Mutating a minibinder against tRNA pseudouridine synthase A

The target was bacterial tRNA pseudouridine synthase A.

Target sequence: MNSYMLSIAYDGTNYYGFQKQKNKPTIQGKLEEALNLLVDSYELNYSGRTDAGVHAKSQIVNIKTDLILDSKKISSLNKILGDSISINSFKIVSSDFHARYGATERTYKYLVRDSKSNYPHLNKNTYQHYSLLNLEDLNKVAQLFIGEHNFSSFSKIEKFNNPERSIFSSKWIKKNEIYEYTIIANSFLRNMVRNIVGVQLAYCDQKLSLQDILNELKKPSGERLNFIAPAHGLILWKVKY

Starting binder sequence: MSKERVKEKMLEYFLKMEIISDQELKELIEKWAEEEGLSDDEKEDLLYEMEDISTEIFRKKYFKIKGI

The two are predicted to dock like this:
């Protein structure tokens, strides 16, 4: 049995997330439809689920199968997958490799345009925010998330689960009229990145103070800061092993 | 109550079982949720909760196998 690591990019717009669901189009479902035409049996793991409408530059999937995968088979899979999903690379990995448990870092990017940069042709993968943004203010709030914190107020989590995460990087840059947020952590809770982005935008819109945010990081109230950025601005950028 | 019962069963299993595929894990969680008569909303929340908990437990096993 051979073990492969695949890097998969996708436009999430018309999908109900990565993870296969009954009677709903998903990235995994589409990938498996293509695999089923070439491979009789396989075991599939992935580095993490992405929400409905979220994109990926590099989602990592590992596949165990008796089939020998090569560039020709990958080309055939890509033809079946169409325009919204692409297998961009693959390599042989050890039989004990696991895409979810072996990952040490996950990088997401979030793309925002403010009210001065209204470009509908960019709506598919950037969020058009309704007000002006300021890079200095964005980074003032972004730095608060770096380190180990309880993120229960910035995620959809049940009390039973461990809400603590380690964020290694949290930073905005501005390129060509687009604000780009990059966040790197060991892992993320449900909705966590979109919630963190939404809270930062709410700060810039004067709906939250820095103290409001800092308080929920230091001593969570038990209530979520319910500002959730749209899915279509979010891209799973990289997974490190 | 029923969701709590599934959580307790799954924790006991995770501590003792070998690492399984993501598909097998999802199917196991869904099977147990169905056996306990959970609603679709309860099943979705349980899936997220148990996948997160399984990650915490199984990562320890994974790195132990690799000698890290």
């Amino acid at each position: 049995m051979n073990s492969y690591m695949l890097s998969i990019a996708y436009d999430g717009t018309n999908y109900y997330g990565f993870q296969k669901q009954k009677n709903k189009p998903t990235i995994q479902g589409k990938l498996e439809e293509a695999l089923n035409l070439l491979v009789d049996s396989y075991e599939l793991n992935y580095s993490g689920r992405t929400d409905a409408g979220v994109h990926a530059k590099s989602q990592i999937v590992n596949i165990k199968t008796d089939l020998i995968l090569d560039s020709k088979k990958i080309s055939s899979l890509n033809k079946i997958l169409g325009d919204s999903i692409s297998i961009n690379s693959f390599k042989i990995v050890s039989s004990d490799f696991h895409a979810r448990y072996g990952a040490t870092e996950r990088t997401y990017k979030y793309l925002v345009r403010d009210s001065k940069s209204n470009y509908p042709h960019l709506n598919k993968n950037t969020y058009q925010h309704y007000s002006l943004l300021n890079l200095e203010d964005l980074n003032k709030v972004a730095q608060l998330f770096i380190g180990e914190h309880n993120f229960s107020s910035f995620s959809k989590i049940e009390k039973f689960n461990n809400p603590e995460r380690s964020i290694f990087s949290s930073k905005w840059i501005k390129k060509n009229e687009i604000y780009e947020y990059t966040i790197i952590a060991n892992s993320f809770l449900r909705n966590m990145v979109r919630n963190i982005v939404g809270v930062q935008l709410a700060y810039c819109d004067q709906k939250l103070s820095l103290q409001d945010i800092l308080n929920e990081l230091k001593k969570p109230s038990g209530e979520r800061l319910n500002f959730i950025a749209p899915a279509h601005g979010l891209i799973l950028w990289k997974v490190k092993y | 109550m029923s969701k709590e019962r599934v959580k307790e069963k799954m924790l006991e299993y995770f501590l003792k079982m070998e690492i399984i595929s993501d598909q097998e894990l999802k199917e196991l969680i869904e099977k147990w949720a169905e056996e306990e008569g959970l609603s679709d909303d309860e099943k979705e929340d349980l899936l997220y909760e148990m996948e997160d908990i399984s990650t915490e437990i199984f990562r320890k096993k994974y790195f132990k196998i690799k000698g890290i």

All structures and binding effects described here were predicted by computation, and none was measured.

The first variant put arginine in place of the binder's Lys3, alanine in place of Glu4, valine in place of Glu49 and methionine in place of Asp52. Lys3 and Glu4 had only grazed the target, whereas Glu49 and Asp52 hydrogen-bonded to its Asn161, and Asp52 also paired with its Arg165. Under these mutations, predicted affinity went down. No reliable pose emerged, leaving the cause unclear, and the starting design remained the parent.

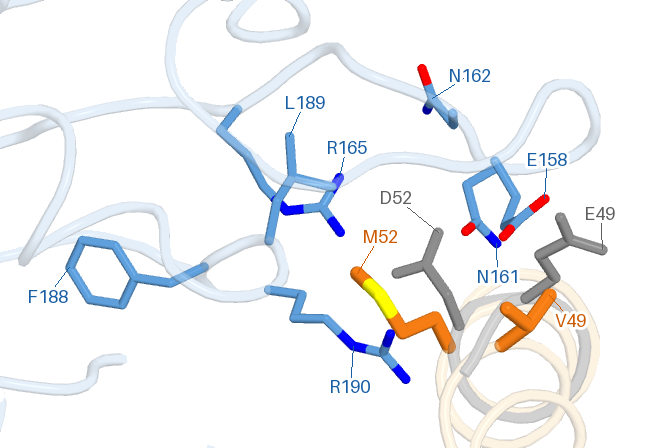
Methionine at 52 and valine at 49 near target Glu158, Asn161 and Arg165, with old side chains gray, new ones orange and target residues blue. Only one of the repeated predictions is pictured each time, with dashes for its possible hydrogen bonds; the description keeps to bonds found in a majority of the models.

Next came threonine in place of Tyr48 and valine in place of Ser54, both on the binder's third helix. Tyr48 had rested against target Arg49 and Arg190, while Ser54 skimmed Arg100 and Tyr101. The mutant's predicted binding was diminished. It could not be placed with confidence; threonine may be too short to replace a ring lying against arginines.

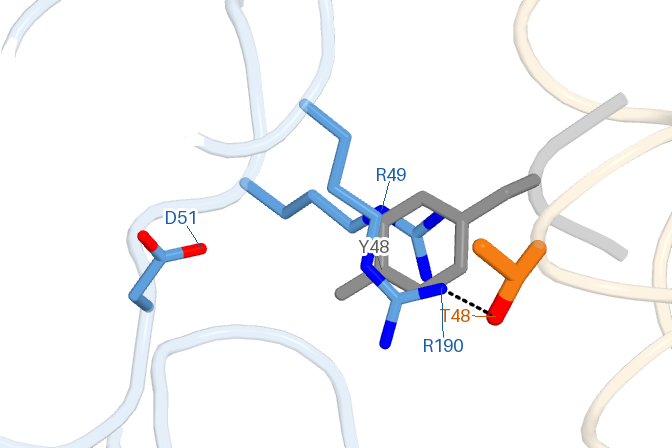
Threonine at 48 with target Arg49, Asp51 and Arg190.

Serine in place of Asp22 was combined with alanine in place of Arg59. Asp22, on the second helix, had engaged target Asn45, Tyr46 and Arg100, and Arg59 had hydrogen-bonded to the backbone of target Tyr101 and Ala103. The model indicated impaired binding. The pose was uncertain, plausibly because both sites lost polar contacts at once.

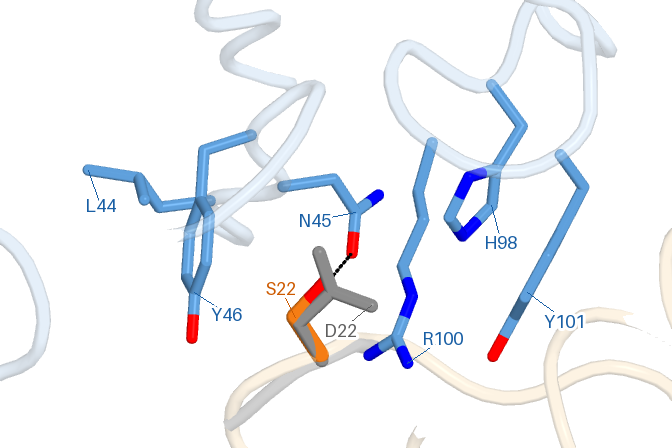
Serine at 22 with target Asn45, Tyr46 and Arg100.

Another variant had tryptophan in place of Phe58 and aspartate in place of Arg59, neighbors that both leaned on target Tyr101. With these introduced, predicted affinity fell sharply. There was no dependable pose, but a larger ring might crowd Tyr101, and aspartate cannot donate hydrogen bonds to backbone carbonyls.

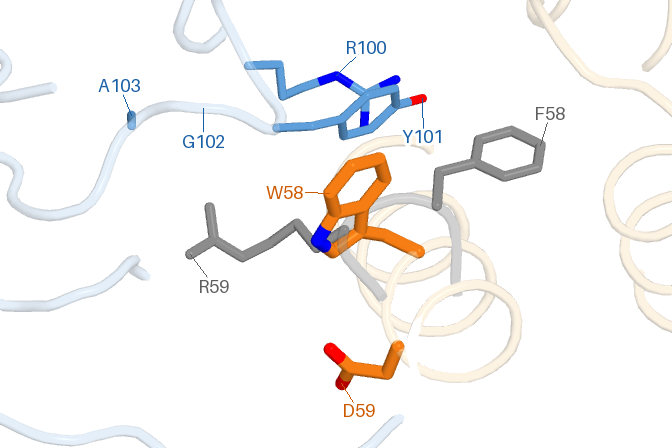
Aspartate at 59 and tryptophan at 58, overlaid on the parent's pose beside target Arg100 to Ala103.

The third helix then received aspartate in place of Glu44, alanine in place of Ser54 and aspartate in place of Glu56. Glu44 had paired with target Arg190, Ser54 had made only glancing contact, and Glu56 had hydrogen-bonded to target Asn162. Under these mutations, predicted affinity went up greatly, and this variant became the parent. Asp44 lay against target Gln21, Ala54 brushed Tyr101, and Asp56 bonded to the backbone of Asn162 while forming a salt bridge with Arg165. The shorter acid may fit that spot better, and alanine favors helices, but no mutation was tested alone.

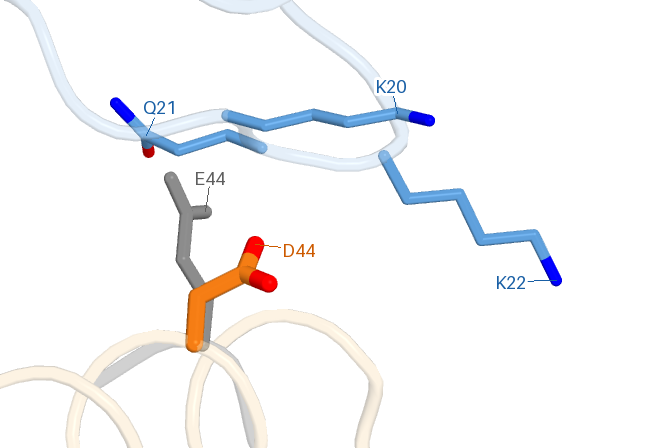
Aspartate at 44 near target Lys20, Gln21 and Lys22, with the earlier binder overlaid on the variant's pose.

The next variant carried tryptophan in place of Asp22, leucine in place of Ala54 and glutamate in place of Tyr62. Asp22 had bonded to target His98 and Arg100, Ala54 sat at the edge of Tyr101, and Tyr62 lay along His98, Tyr101 and Gly102, bonding to the backbone of Asp96 and His98. The mutant's predicted binding was greatly diminished. No convincing pose was found. Added bulk could be responsible, as could replacing a ring with an acid near target Asp96.

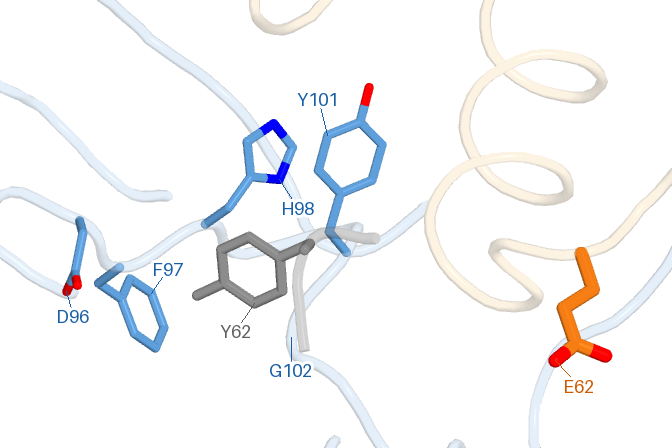
Glutamate at 62, overlaid on the parent's pose beside target Asp96, His98 and Tyr101.

Leucine in place of Ile19, in a binder loop, came with tyrosine in place of Phe58. Both original residues had packed against target Tyr101. The model indicated severely impaired binding. Both replacements still touched that ring, although binder Ile20 lost its backbone hydrogen bond to it and binder Glu8 left target Phe160. The fit around Tyr101 may be exacting, but the contacts hardly explain so large a drop.

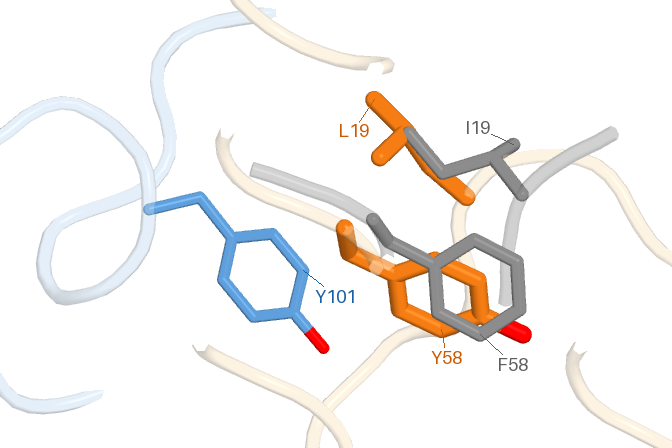
Leucine at 19 and tyrosine at 58 with target Tyr101.

Leucine in place of Ile20, tyrosine in place of Glu49 and asparagine in place of Lys66 were tried together. Ile20 had bonded through its backbone to target Tyr101, Glu49 sat close to the like-charged Glu158, and Lys66 paired with Asp96. With these introduced, predicted affinity fell steeply. The binder shifted: Leu20 bonded to target His98, Tyr49 lay against Phe160 and Asn161, and Asn66 found no lasting partner. Any relief of charge repulsion was apparently outweighed, perhaps by the lost salt bridge and the first helix's lost contacts with Phe160.

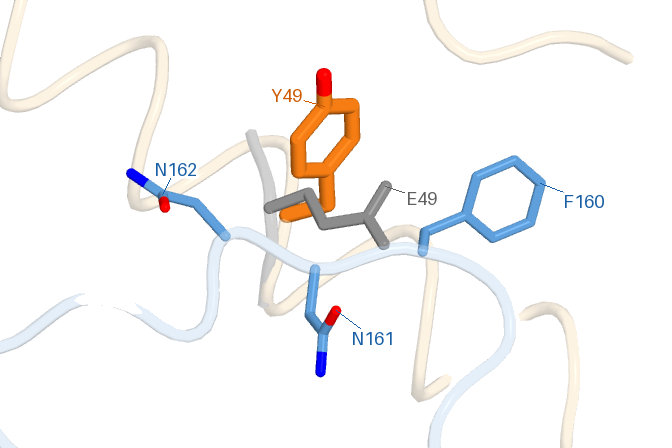
Tyrosine at 49 near target Phe160, Asn161 and Asn162, with the parent overlaid on the variant's pose.

The following variant had tyrosine in place of Lys26, lysine in place of Tyr48, tyrosine in place of Glu51 and leucine in place of Ile53. Lys26 had no persistent partner, Tyr48 lay against target Gln19, Arg49 and Arg190, Glu51 bonded to Gln19, Tyr46 and Arg49, and Ile53 touched Phe160. Under these mutations, predicted affinity went down. Tyr26 reached target Lys20, Leu53 kept Phe160, and Tyr51 hydrogen-bonded to Tyr46 and Arg100. However, the salt bridge from position 51 was gone and Lys48 sat by the target's arginines, probably a poorer match for this basic patch.

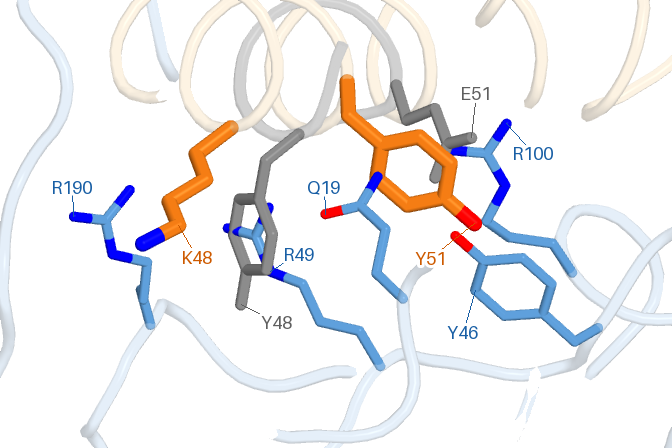
Tyrosine at 51 and lysine at 48 with target Gln19, Tyr46, Arg49, Arg100 and Arg190.

Glutamate in place of Asp56 was then paired with tyrosine in place of Arg59. Asp56 had engaged target Asn162 and Arg165, and Arg59 the backbone of Tyr101 and Ala103. The mutant's predicted binding was strongly diminished. Its placement was unreliable. Undoing the earlier shortening at 56 may have mattered, though a rigid ring at 59 could equally have been at fault.

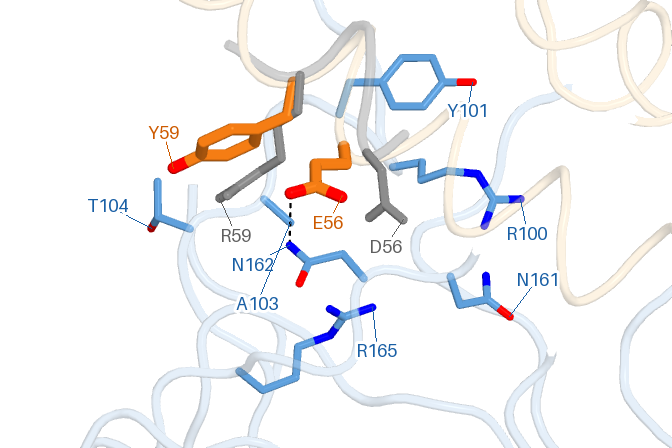
Tyrosine at 59 and glutamate at 56 with target Tyr101, Ala103, Asn162 and Arg165.

Tyrosine in place of Asp40 came with threonine in place of Tyr62. Asp40, early in the third helix, had paired with target Lys22, and Tyr62 had lain along the target loop from Asp96 to Gly102. The model indicated badly impaired binding. No pose was well supported. Tyrosine cannot make the salt bridge, and threonine is probably too small to span that loop.

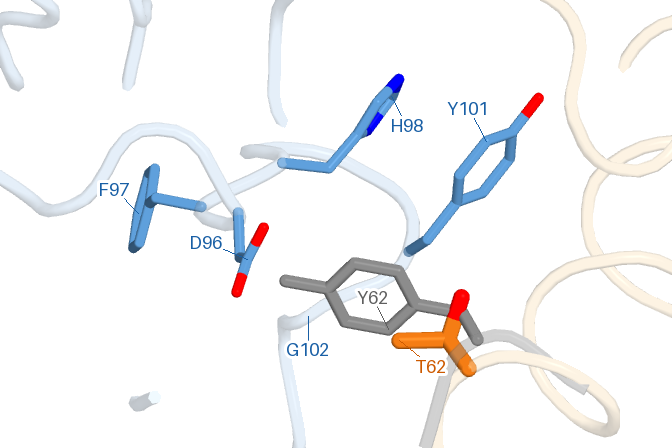
Threonine at 62 with target Asp96, His98, Tyr101 and Gly102.

Another variant put glutamine in place of Lys7, leucine in place of Glu8, arginine in place of Glu51 and valine in place of Phe63. Lys7 and Glu8, on the first helix, had contacted target Lys159 and Phe160, Glu51 had paired with Arg49, and Phe63 had covered Gly102 and Thr104. With these introduced, predicted affinity fell. Gln7 and Leu8 still touched Phe160, but Val63 lost steady contact. Arg51 bonded to the backbone of target Tyr46 while approaching Arg100, so repulsion and reduced packing may both have contributed.

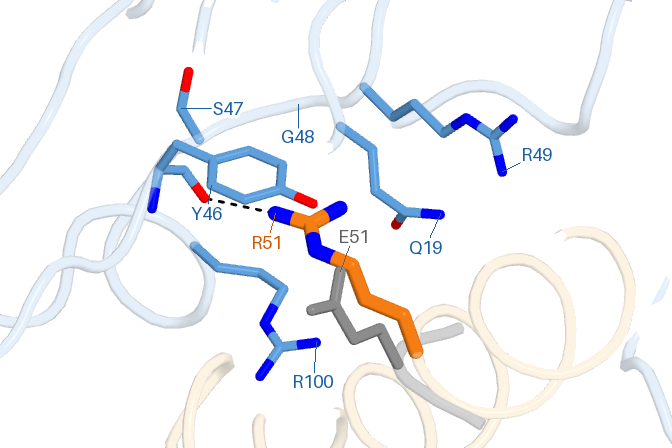
Arginine at 51 with target Tyr46, Arg49 and Arg100.

Next were glutamate in place of Lys7, tyrosine in place of Asp40, serine in place of Asp44 and alanine in place of Glu51. These had respectively touched target Lys159 and Phe160, Lys22, Gln21, and the cluster around Arg49. Under these mutations, predicted affinity went down sharply. No trustworthy pose resulted; removing three acids from a helix facing lysines and arginines is a plausible cause.

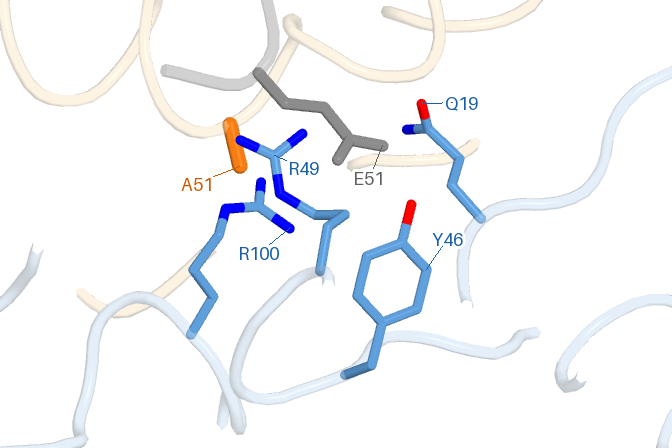
Alanine at 51, overlaid on the parent's pose beside target Gln19, Tyr46, Arg49 and Arg100.

Isoleucine in place of Asp52 was combined with serine in place of Arg59. Asp52 had paired with target Arg49, and Arg59 still bonded to the backbone of Tyr101 and Ala103. The mutant's predicted binding was enhanced, and it became the parent. Ile52 packed against target Leu189 and Arg190, while Ser59 kept both the packing and a backbone hydrogen bond with Tyr101. Nonpolar contact may be worth more than a salt bridge at 52, although methionine there had belonged to a weaker variant. At 59, a small hydrogen-bond donor appeared sufficient.

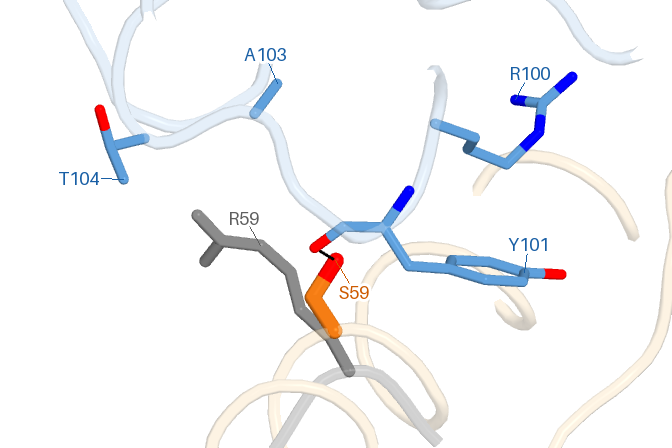
Serine at 59 with target Arg100, Tyr101, Ala103 and Thr104.

The next variant had aspartate in place of Glu4, alanine in place of Lys7, glutamate in place of Tyr13 and threonine in place of Ser39. Glu4 had grazed target Lys159 and Phe160, Lys7 had rested on Phe160, and the other two had no regular partners. The model indicated improved binding, making this the parent. Asp4 settled against Lys159 and Ala7 against Phe160, while Glu13 and Thr39 stayed clear. Binder Lys3 gained a salt bridge with target Glu158, and binder Glu49 bonded to the backbone of Phe160. Shorter side chains may have let this target loop sit more snugly.

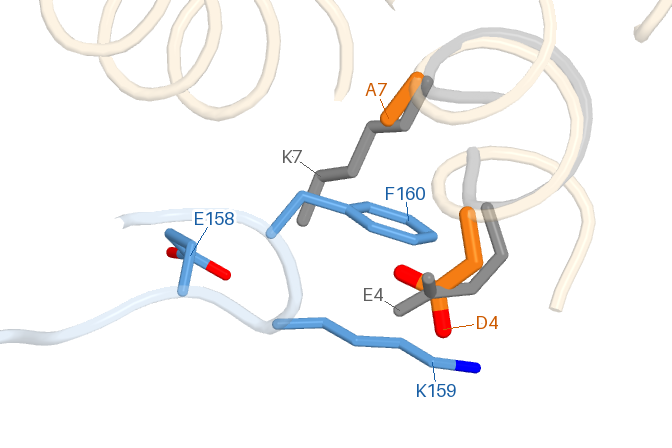
Alanine at 7 and aspartate at 4 with target Glu158, Lys159 and Phe160.

Methionine in place of Lys3 was then tried with serine in place of Ala54. Lys3 had paired with target Glu158, and Ala54 had packed against Tyr101. With these introduced, predicted affinity fell. Met3 touched Glu158 without pairing with its charge, Ser54 hydrogen-bonded to target Arg100, and binder Ile20 lost its bond to Tyr101. The new hydrogen bond apparently did not repay those losses.

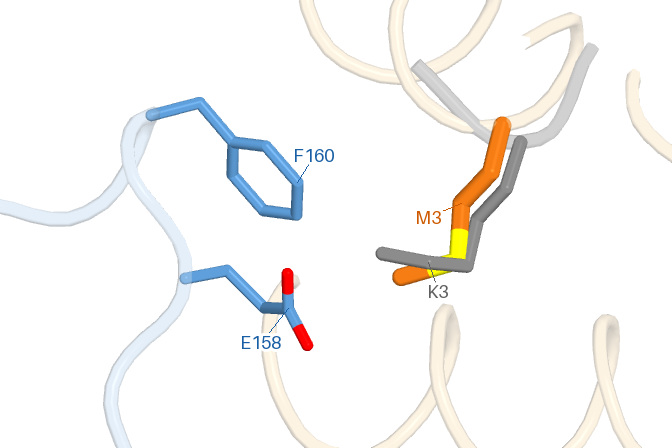
Methionine at 3 with target Glu158 and Phe160.

Alanine in place of Lys3 came with valine in place of Leu47 and lysine in place of Tyr48. Lys3 had paired with target Glu158, Leu47 had touched Gln19, and Tyr48 had lain against Arg49 and Arg190 while hydrogen-bonding to Asp51. Under these mutations, predicted affinity went down greatly. The binder moved, none of the new residues held a contact, and binder Asp44 lost its salt bridge with target Arg49. Lysine again seemed a poor substitute for the ring, though the other mutations may share responsibility.

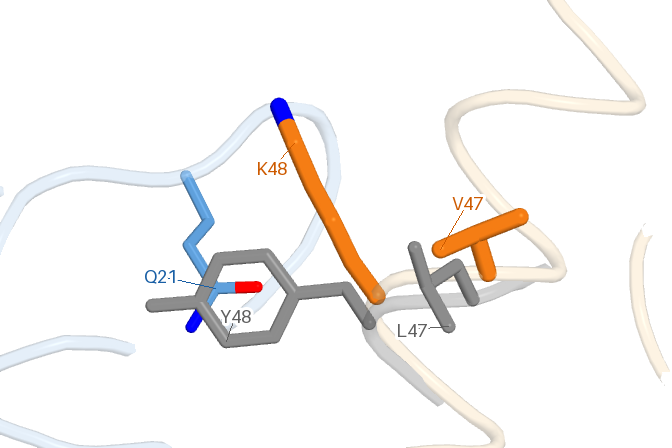
Lysine at 48 and valine at 47 near target Gln21, with the parent overlaid on the variant's pose.

The best design therefore combined the three accepted sets of mutations: Asp44, Ala54 and Asp56; Ile52 and Ser59; and Asp4, Ala7, Glu13 and Thr39. It was predicted to bind far better than the starting design, with a confidently modelled interface.

Final binder sequence: MSKDRVAEKMLEEFLKMEIISDQELKELIEKWAEEEGLTDDEKDDLLYEMEIIATDIFSKKYFKIKGI

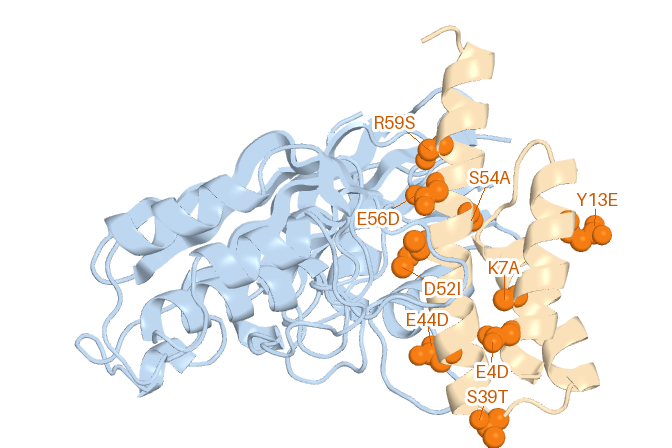
The final complex, with the target pale blue, the binder pale orange and side chains differing from the start as orange spheres.

The predictions favor a binder that fits closely around the target loop containing Tyr101. Binder Ile19, Ala54, Phe58 and a compact Ser59 surrounded that tyrosine, Ile20 offered it a backbone hydrogen bond, and the rings of Tyr62 and Phe63 covered the adjoining stretch. At target Phe160 they favor modest packing from Ala7, Glu8 and Ile53, with the branched, nonpolar Ile52 reaching toward Leu189.

They also favor acids facing the target's arginines: binder Asp22 and Glu51 by Arg100, Asp44 by Arg49, Asp45 by Arg190 and Asp56 by Arg165, with Tyr48 lying against Arg49 and Arg190. Binder Lys3 and Lys66 suited the target's Glu158 and Asp96.

The changes to avoid, on these predictions, are positive charge at binder positions 48 or 51, loss of the acids at 22, 40 or 51, loss of the rings at 48 or 62, and added bulk at 54 or 58. Because every variant carried several mutations, each preference remains an inference from combinations.